The binder covered a patch of a glyoxalase/bleomycin resistance protein/dioxygenase formed by the N-terminal loop, several β-strands and a turn, where charged side chains bordered a hydrophobic surface. All structures and binding effects described here, however reasonable, were computed rather than measured.

Target sequence: MSEYRKTSLAPMLSVRQGKQALEFYKEALAAQVVECLENDGSVVARLSIQGAEFWIADESPDHKNFSPESLGGATTRMVLTVSDPDAFFDRAVAAGGKAIEPVKDQEYGWRLGRVMDPYGHHWEIGRPLT

Starting antibody Fv: VH: QVQLQESGPGLVKPSGTLSLTCAVSGGSIAFLKDLTWVRQPPGRGLEWIGEIDNLEETYYNPSLKSRVTISVDQSKSQFSLKLTSVTAADTAVYYCLRAGRFSQAWGQGTLVTVSS VL: DIQLTQSPSSLSASVGDRVTITCRASQSSDGPLNWYQQKPGKAPKFLIFSASNLASGVPSRFSGGGSGTDFTLTISSLQPEDFATYYCQQGDEDSVTFGQGTKVEIK

In silico complex, binder last:
């Protein structure tokens, strides 16, 4: 109905199989659905992880919106900063994510791990060490 | 699926205050944006009253702004409309809705009559 | 303030007809132009958003178009369930405005 009146920025992740991806992110990352558009089996969704928003959509090659599966890799990776990165990482892997790097204390002062989701997007899950 | 339900008195006396509540379920009200009130006088068109965002900033129809308050109670998963100094012109079906960028959920509407 | 004028105010058409409803804004706005369908005794149904995009579950016989100040809603092949009043809606920085409505009746 009305436009957002404040500047904001959020990534939009292109995936194959947007409906399945939506269910994966709800399970794997405890994402809540803010808003969803579904037409002809395609999905555009706004998601929130504890207030941090991101979007997903079925890939659209005609508009040059390619999934990692179509490109053979991703051009970005998501950095998810959470209070309990071990629990989040384990949840993501249990829901079907692939562990790329286990969660551990890094020399640059973070506890960080890396998971690849089934759609080829990478998530660095961590927090600063105190 | 977000679901909305209006509640409140169906009859308000002239010069009184119209007070309505919208219960929100099927989603977290803290993350919903553009929680909105719209009204429709019987046999007439739709009129936007105003809205409140997830930071509790409010936006009101300029013609109603002096009489309107919209507020959120996150603990009860509700948002509310107050319209003061009502007249017969405020008789309408009142709808609450969540109006996102590309999706909307509407309540069923509630008739409020302003009459002696 | 933007004022939205719909044409026609009402029309009658037969099942299978192509129906076009227009919405004219008094001035251009950056706000999205949306369309709604309302049946008697029911809340409005979100039909088209941002001039041309179908809302979830809206049949493909509905389409929207236009830009600037001139917008259209088209039903390519009218069905009996399309009997309703249709509203356009647009906002700017400080207000949201609905058109006066177009009543579509089936002959």
């Amino acid at each position: 109905m009305s436009e957002y009146r404040k500047t904001s920025l959020a990534p939009m992740l292109s995936v194959r199989q947007g409906k399945q991806a939506l269910e994966f992110y709800k399970e794997a990352l405890a994402a809540q659905v803010v808003e969803c558009l579904e037409n002809d089996g395609s999905v555009v969704a706004r998601l929130s992880i504890q207030g941090a928003e991101f979007w997903i959509a079925d890939e659209s090659p005609d508009h040059k919106n390619f999934s990692p599966e179509s490109l053979g890799g991703a051009t970005t990776r998501m950095v998810l900063t959470v209070s309990d990165p071990d629990a989040f990482f384990d949840r993501a892997v249990a829901a079907g994510g692939k562990a790329i790097e286990p969660v551990k204390d890094q020399e640059y002062g973070w506890r960080l791990g890396r998971v690849m989701d089934p759609y080829g997007h990478h998530w660095e899950i961590g927090r600063p060490l105190t | 699926q977000v679901q909305l339900q209006e509640s409140g008195p169906g009859l308000v006396k002239p010069s009184g205050t119209l007070s309505l509540t919208c219960a929100v379920s099927g989603g977290s009200i803290a993350f919903l944006k553009d929680l909105t009130w719209v009204r429709q006088p019987p046999g007439r068109g739709l009129e936007w009253i105003g809205e409140i965002d997830n930071l509790e900033e409010t936006y009101y129809n300029p013609s109603l702004k002096s009489r309107v308050t919209i507020s959120v109670d996150q603990s009860k998963s509700q948002f509310s409309l107050k319209l003061t100094s009502v007249t017969a012109a405020d008789t309408a079906v009142y709808y609450c809705l969540r109006a996102g960028r590309f999706s909307q959920a509407w309540g069923q509407g509630t008739l409020v009559t302003v009459s002696s | 303030d933007i004022q939205l004028t719909q044409s026609p105010s009402s029309l009658s058409a037969s099942v299978g007809d192509r129906v076009t409803i227009t919405c004219r804004a008094s001035q251009s706005s950056d706000g999205p132009l949306n369309w709604y369908q309302q049946k008697p005794g029911k809340a409005p149904k979100f039909l088209i958003f941002s001039a041309s995009n179908l809302a979830s579950g809206v049949p493909s016989r509905f389409s929207g178009g236009g830009s600037g100040t001139d917008f259209t809603l088209t039903i390519s092949s009218l069905q009996p369930e399309d009997f309703a009043t249709y509203y356009c809606q647009q906002g700017d920085e400080d207000s949201v405005t609905f058109g006066q409505g177009t009543k579509v009746e089936i002959k």

Numbering is sequential along each chain. Binder residues carry the prefix VH or VL, and unprefixed residues belong to the target. Each design was made from, and compared with, the best so far, called the reference.

## Design 1

VH L97→M/VH F102→Y/VL P32→L altered a central phenylalanine that lay against E35, C36, L37, V44, R46 and W55. VH L97 only grazed M1, and VL P32 had no steady partner. Predicted affinity fell. No reliable complex was modelled, leaving the cause open.

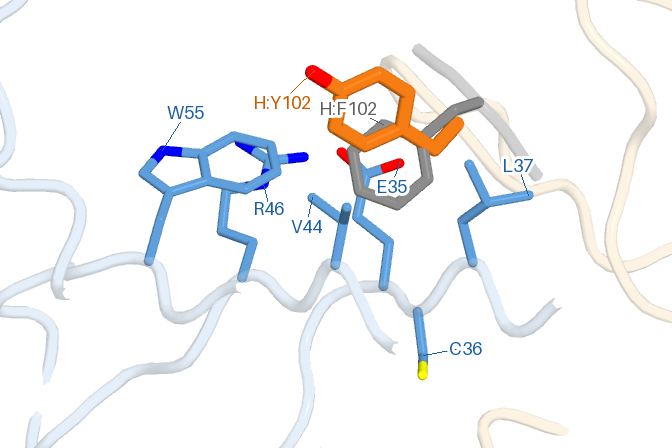
VH F102→Y is shown near L37, V44 and W55, with the old side chain gray, the new one orange and target residues blue. These views use one predicted model apiece and draw its polar contacts as dashes; the description keeps to bonds found in a majority of the models.

## Design 2

VL G31→Y replaced a CDR-L1 glycine that had no stable target contact. The substitution was predicted to be advantageous, and this design became the reference. The tyrosine rested on M1 and Y4, while VH D34 gained packing with M1 and S2 and VH E51 formed a salt bridge with R5, although VH A99 lost its packing with M1. The ring probably helped to hold the target's N-terminal loop.

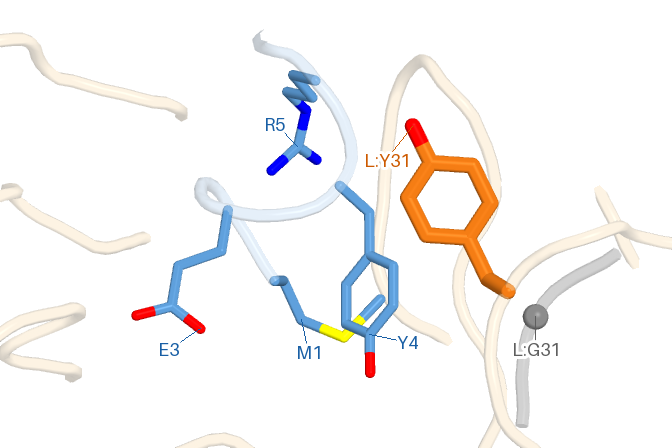
VL G31→Y is shown beside M1, E3, Y4 and R5.

## Design 3

In VH K33→R/VL P32→M/VL V96→M, the original lysine paired with E53, touched E3 and lay near the like-charged R46. The proline contacted Y4 and the valine M1. Predicted affinity fell sharply, and without a dependable model no single substitution could be blamed.

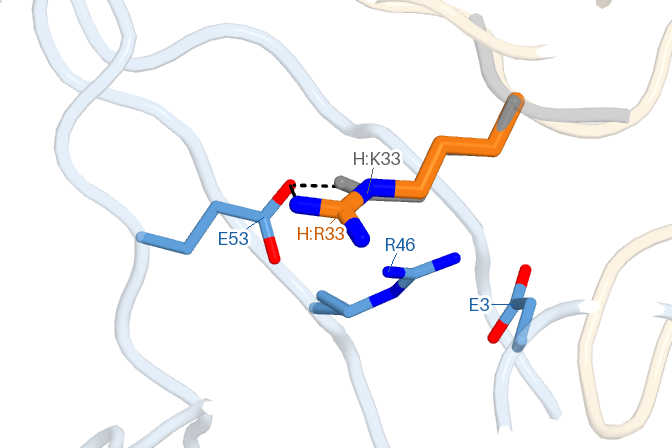
VH K33→R is shown among E3, R46 and E53.

## Design 4

VL F49→Y added a hydroxyl to a framework ring that rested on L37. This was predicted to be severely damaging. The complex could not be placed with confidence, but a polar group may have fitted poorly against the leucine.

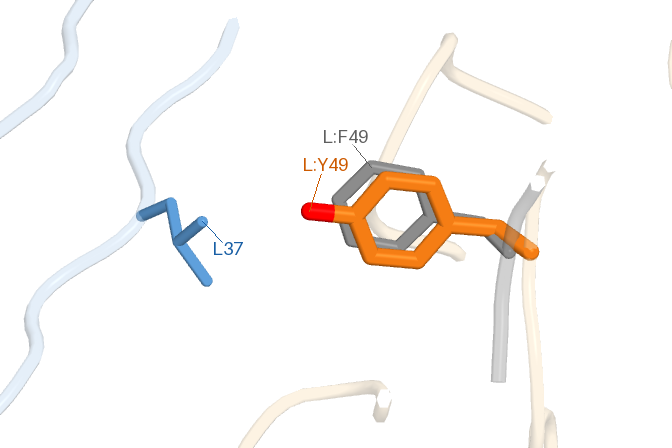
VL F49→Y is shown next to L37.

## Design 5

VL L54→F enlarged a CDR-L2 residue whose backbone hydrogen-bonded to N39. A fall in predicted affinity followed. The phenylalanine reached V44, but the hydrogen bond disappeared. Although VH A99 regained M1, packing was lost between VH D34 and M1, VH Y59 and S2, and VH F102 and C36, suggesting that the ring shifted the wider interface.

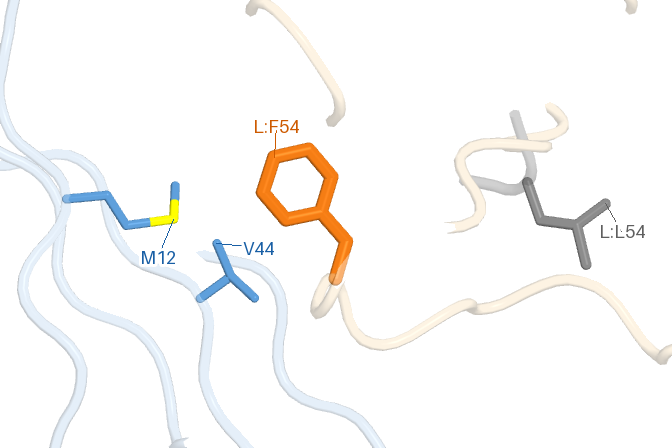
VL L54→F is shown near M12 and V44, with the old binder laid onto the new pose.

## Design 6

VL P32→I removed the CDR-L1 proline that lay against Y4, and was predicted to be damaging. The isoleucine touched E3 instead. VL F98 gained contact with M1, but VH D34 lost its packing there and its hydrogen bonds to S2. The rigid proline may have kept the target's N-terminus aligned for those bonds.

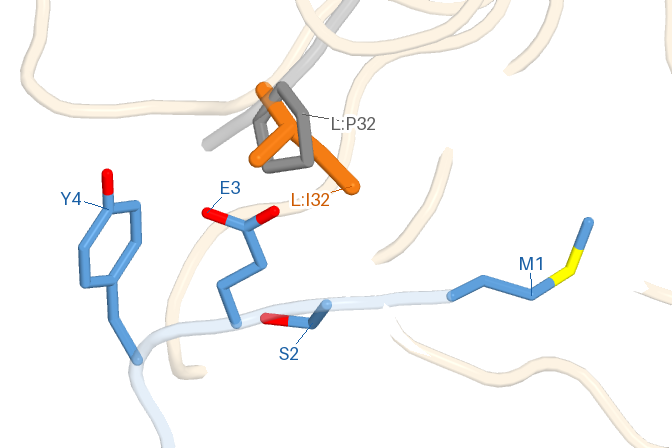
VL P32→I is shown beside M1, S2, E3 and Y4.

## Design 7

VH K33→R/VL P32→Y/VL A55→N changed the lysine paired with E53, the proline on Y4 and an alanine that brushed L37 and N39. Predicted affinity fell. The arginine merely skimmed R46, the asparagine grazed L37, and the tyrosine met E3 through packing and a backbone hydrogen bond. Despite new VH contacts with M1, the E53 salt bridge and the bonds from VH D34 to S2 were gone, which plausibly explained the decline.

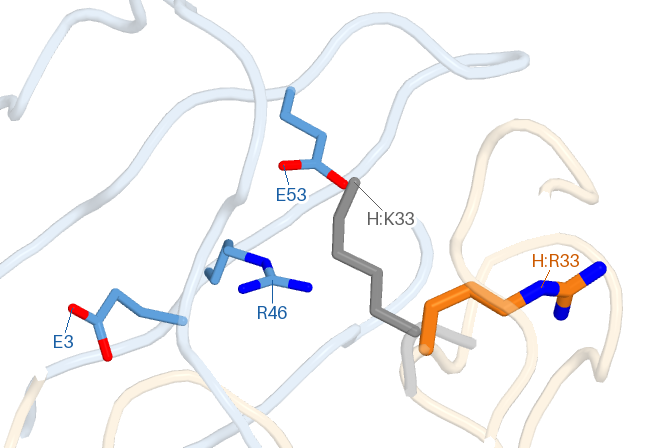
VH K33→R is shown with E3, R46 and E53.

## Design 8

VH R101→K/VH F102→Q/VL Y31→H changed two CDR-H3 residues whose backbones bonded to E35, along with the tyrosine on M1 and Y4. The arginine also paired with E3 and touched W55, while the phenylalanine covered the hydrophobic patch. The combination was predicted to be highly damaging. No trustworthy structure emerged, though polar glutamine seemed a poor match for L37, V44 and W55.

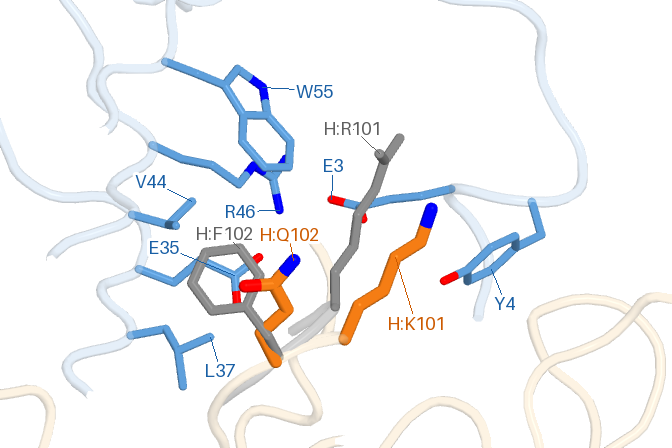
VH R101→K/VH F102→Q is shown near E3, E35, L37 and W55, with the variant laid onto the reference pose.

## Design 9

VH E57→P replaced a CDR-H2 glutamate that formed a salt bridge with K6. Predicted affinity fell steeply. The binding geometry was uncertain, so the cause could have been the lost charge, proline's constraint on the backbone, or both.

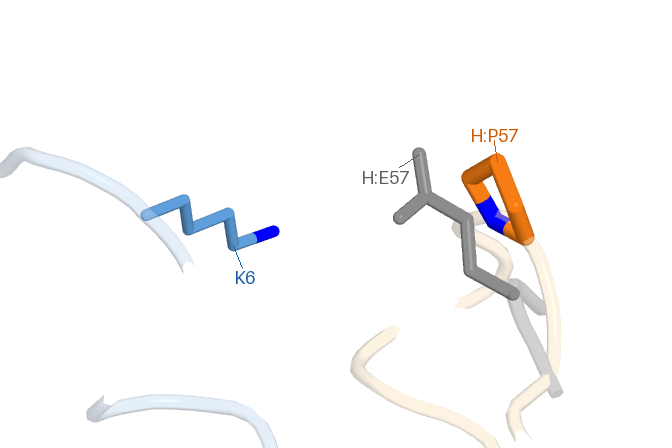
VH E57→P is shown beside K6.

## Design 10

VH K33→R/VH Y59→F/VL F49→L altered the partner of E53, a tyrosine lying on S2 and R5, and the ring on L37. Together these were predicted to be very damaging. Each kept broadly similar chemistry, but no reliable model was available to separate their effects.

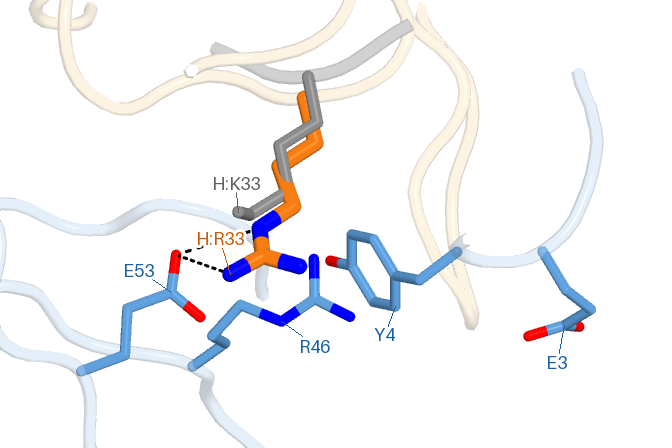
VH K33→R is shown near E3, Y4, R46 and E53.

## Design 11

VH D34→Y/VH F102→R/VL F49→H replaced an aspartate hydrogen-bonded to M1 and S2, and both phenylalanines touching L37. The fall in predicted affinity was large, and the complex was poorly defined. Lost hydrogen bonds and polar groups on the hydrophobic patch may both have contributed.

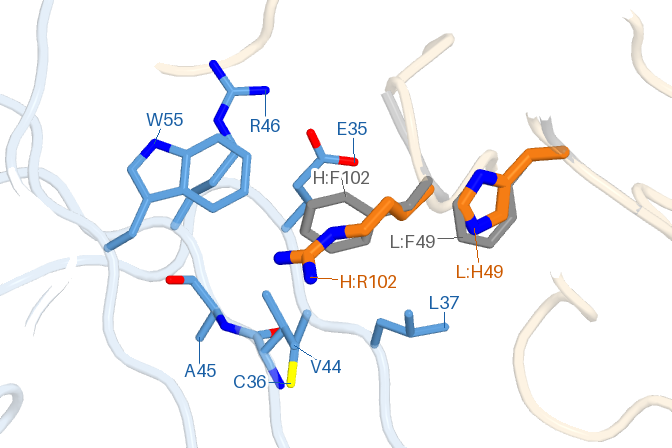
VH F102→R/VL F49→H is shown near L37, V44, R46 and W55, with the variant laid onto the reference pose.

## Design 12

VH F102→I exchanged the ring on the hydrophobic patch for a smaller, branched side chain. Predicted affinity rose, and this design replaced design 2 as the reference. Isoleucine kept the backbone bond to E35 and the packing with E35, C36, L37, V44 and W55, but no longer reached R46, and VH R98 lost its salt bridge with E35. The contacts alone did not explain the gain, although a compact hydrophobe may have fitted more comfortably.

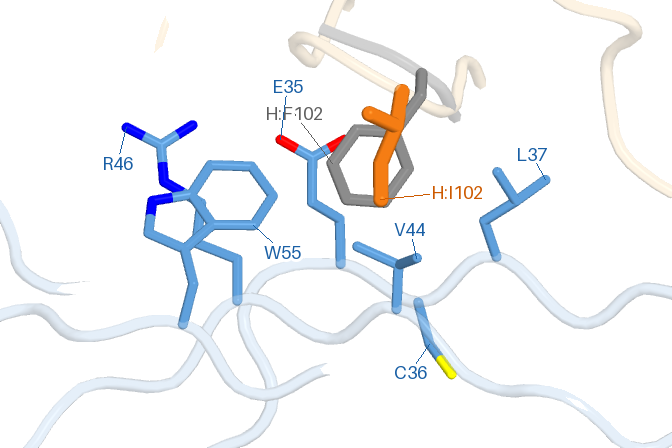
VH F102→I is shown among E35, C36, L37, V44, R46 and W55.

## Design 13

VH I102→L/VH S103→N/VL F49→W changed both residues packed against L37, plus a serine that bonded to E35 through backbone and side chain. The result was predicted to be strongly damaging. No dependable arrangement was found, and crowding by the larger asparagine or tryptophan remained only a possibility.

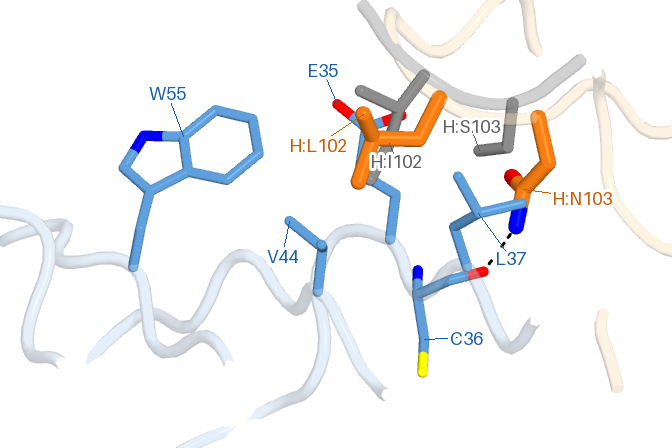
VH I102→L/VH S103→N is shown near E35, L37, V44 and W55.

## Design 14

VH E57→Q/VH Y59→M/VH G100→R replaced the acid paired with K6, the ring on S2 and R5, and a glycine at the edge of E35. Predicted affinity fell markedly, with no convincing complex. As in design 9, a charge facing K6 was removed, but the accompanying substitutions could have mattered as much.

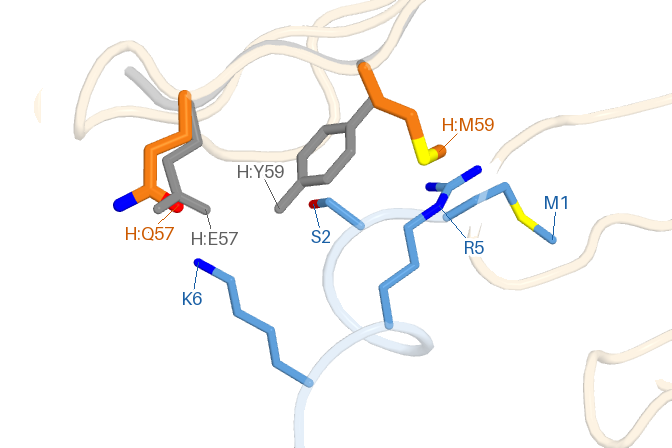
VH E57→Q/VH Y59→M is shown near S2, R5 and K6, with the variant laid onto the reference pose.

## Design 15

VH F31→R/VH E57→D/VL S50→W changed a ring lying on Q32, Q50 and G51, the acid paired with K6, and a serine without a steady partner. The set was predicted to be advantageous and was carried into the new reference. Arginine retained Q50 and G51, aspartate preserved the K6 salt bridge, and tryptophan added packing and a hydrogen bond with Y4. Elsewhere, VH R98 regained its E35 salt bridge and VH E51 gained contacts with S2, while VH D34 and VH Y59 gave some up. The added hold on Y4 was a plausible contributor, although no design isolated it.

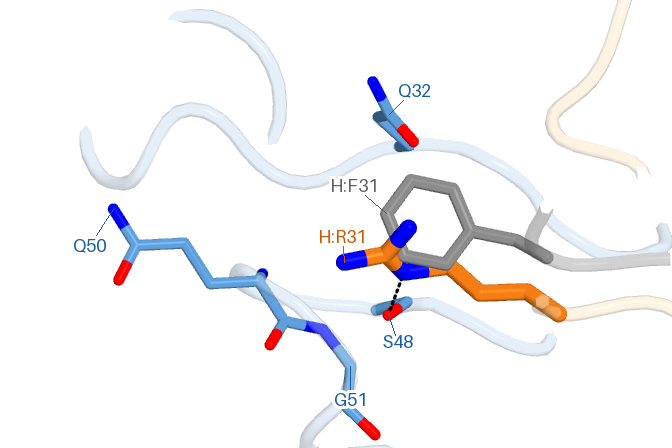
VH F31→R is shown beside Q32, S48, Q50 and G51.

## Design 16

VH S103→D replaced the serine whose hydroxyl and backbone both bonded to E35. Predicted affinity fell. Aspartate still touched E35 and kept the backbone bond, but the side-chain bond and the salt bridge from VH R98 were lost. Repulsion between the neighbouring carboxylates probably outweighed the contacts regained at S2.

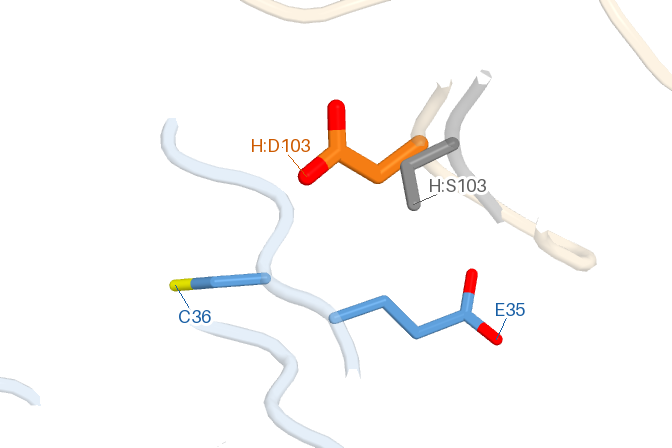
VH S103→D is shown next to E35 and C36.

## What the predictions favored

Design 15 was the best overall, with predicted affinity far above that of the start and an interface modelled with moderate confidence. It carried VH F31→R/VH E57→D/VH F102→I/VL G31→Y/VL S50→W.

Final sequence: VH: QVQLQESGPGLVKPSGTLSLTCAVSGGSIARLKDLTWVRQPPGRGLEWIGEIDNLEDTYYNPSLKSRVTISVDQSKSQFSLKLTSVTAADTAVYYCLRAGRISQAWGQGTLVTVSS VL: DIQLTQSPSSLSASVGDRVTITCRASQSSDYPLNWYQQKPGKAPKFLIFWASNLASGVPSRFSGGGSGTDFTLTISSLQPEDFATYYCQQGDEDSVTFGQGTKVEIK

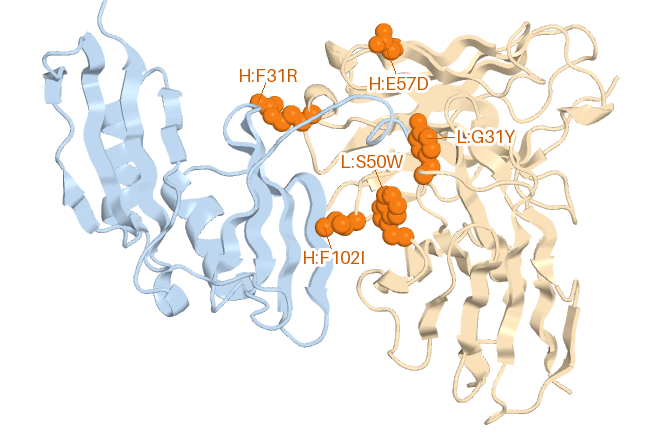
The final complex is shown with the target pale blue, the binder pale orange and side chains that differ from the start as orange spheres.

On the strands, the predictions favored a CDR-H3 backbone bonded to E35, supported by VH R98 and a small hydroxyl side chain at VH 103. The adjacent hydrophobic patch suited nonpolar partners, with isoleucine preferred to phenylalanine at VH 102, and phenylalanine much preferred to tyrosine at VL 49.

Around the N-terminal loop, they favored tyrosine at VL 31 and proline at VL 32 against M1 and Y4, joined in the best design by tryptophan at VL 50. Acidic residues supplied the polar contacts: VH D34 bonded to M1 and S2, VH E51 paired with R5, and VH D53 and VH D57 paired with K6. Nearby, VH K33 paired with E53.

The predictions argued against an acid at VH 103, proline at VH 57, phenylalanine at VL 54 and isoleucine at VL 32. Arginine at VH 33 and polar side chains at VH 102 also appeared only in poorer designs, though always alongside other substitutions.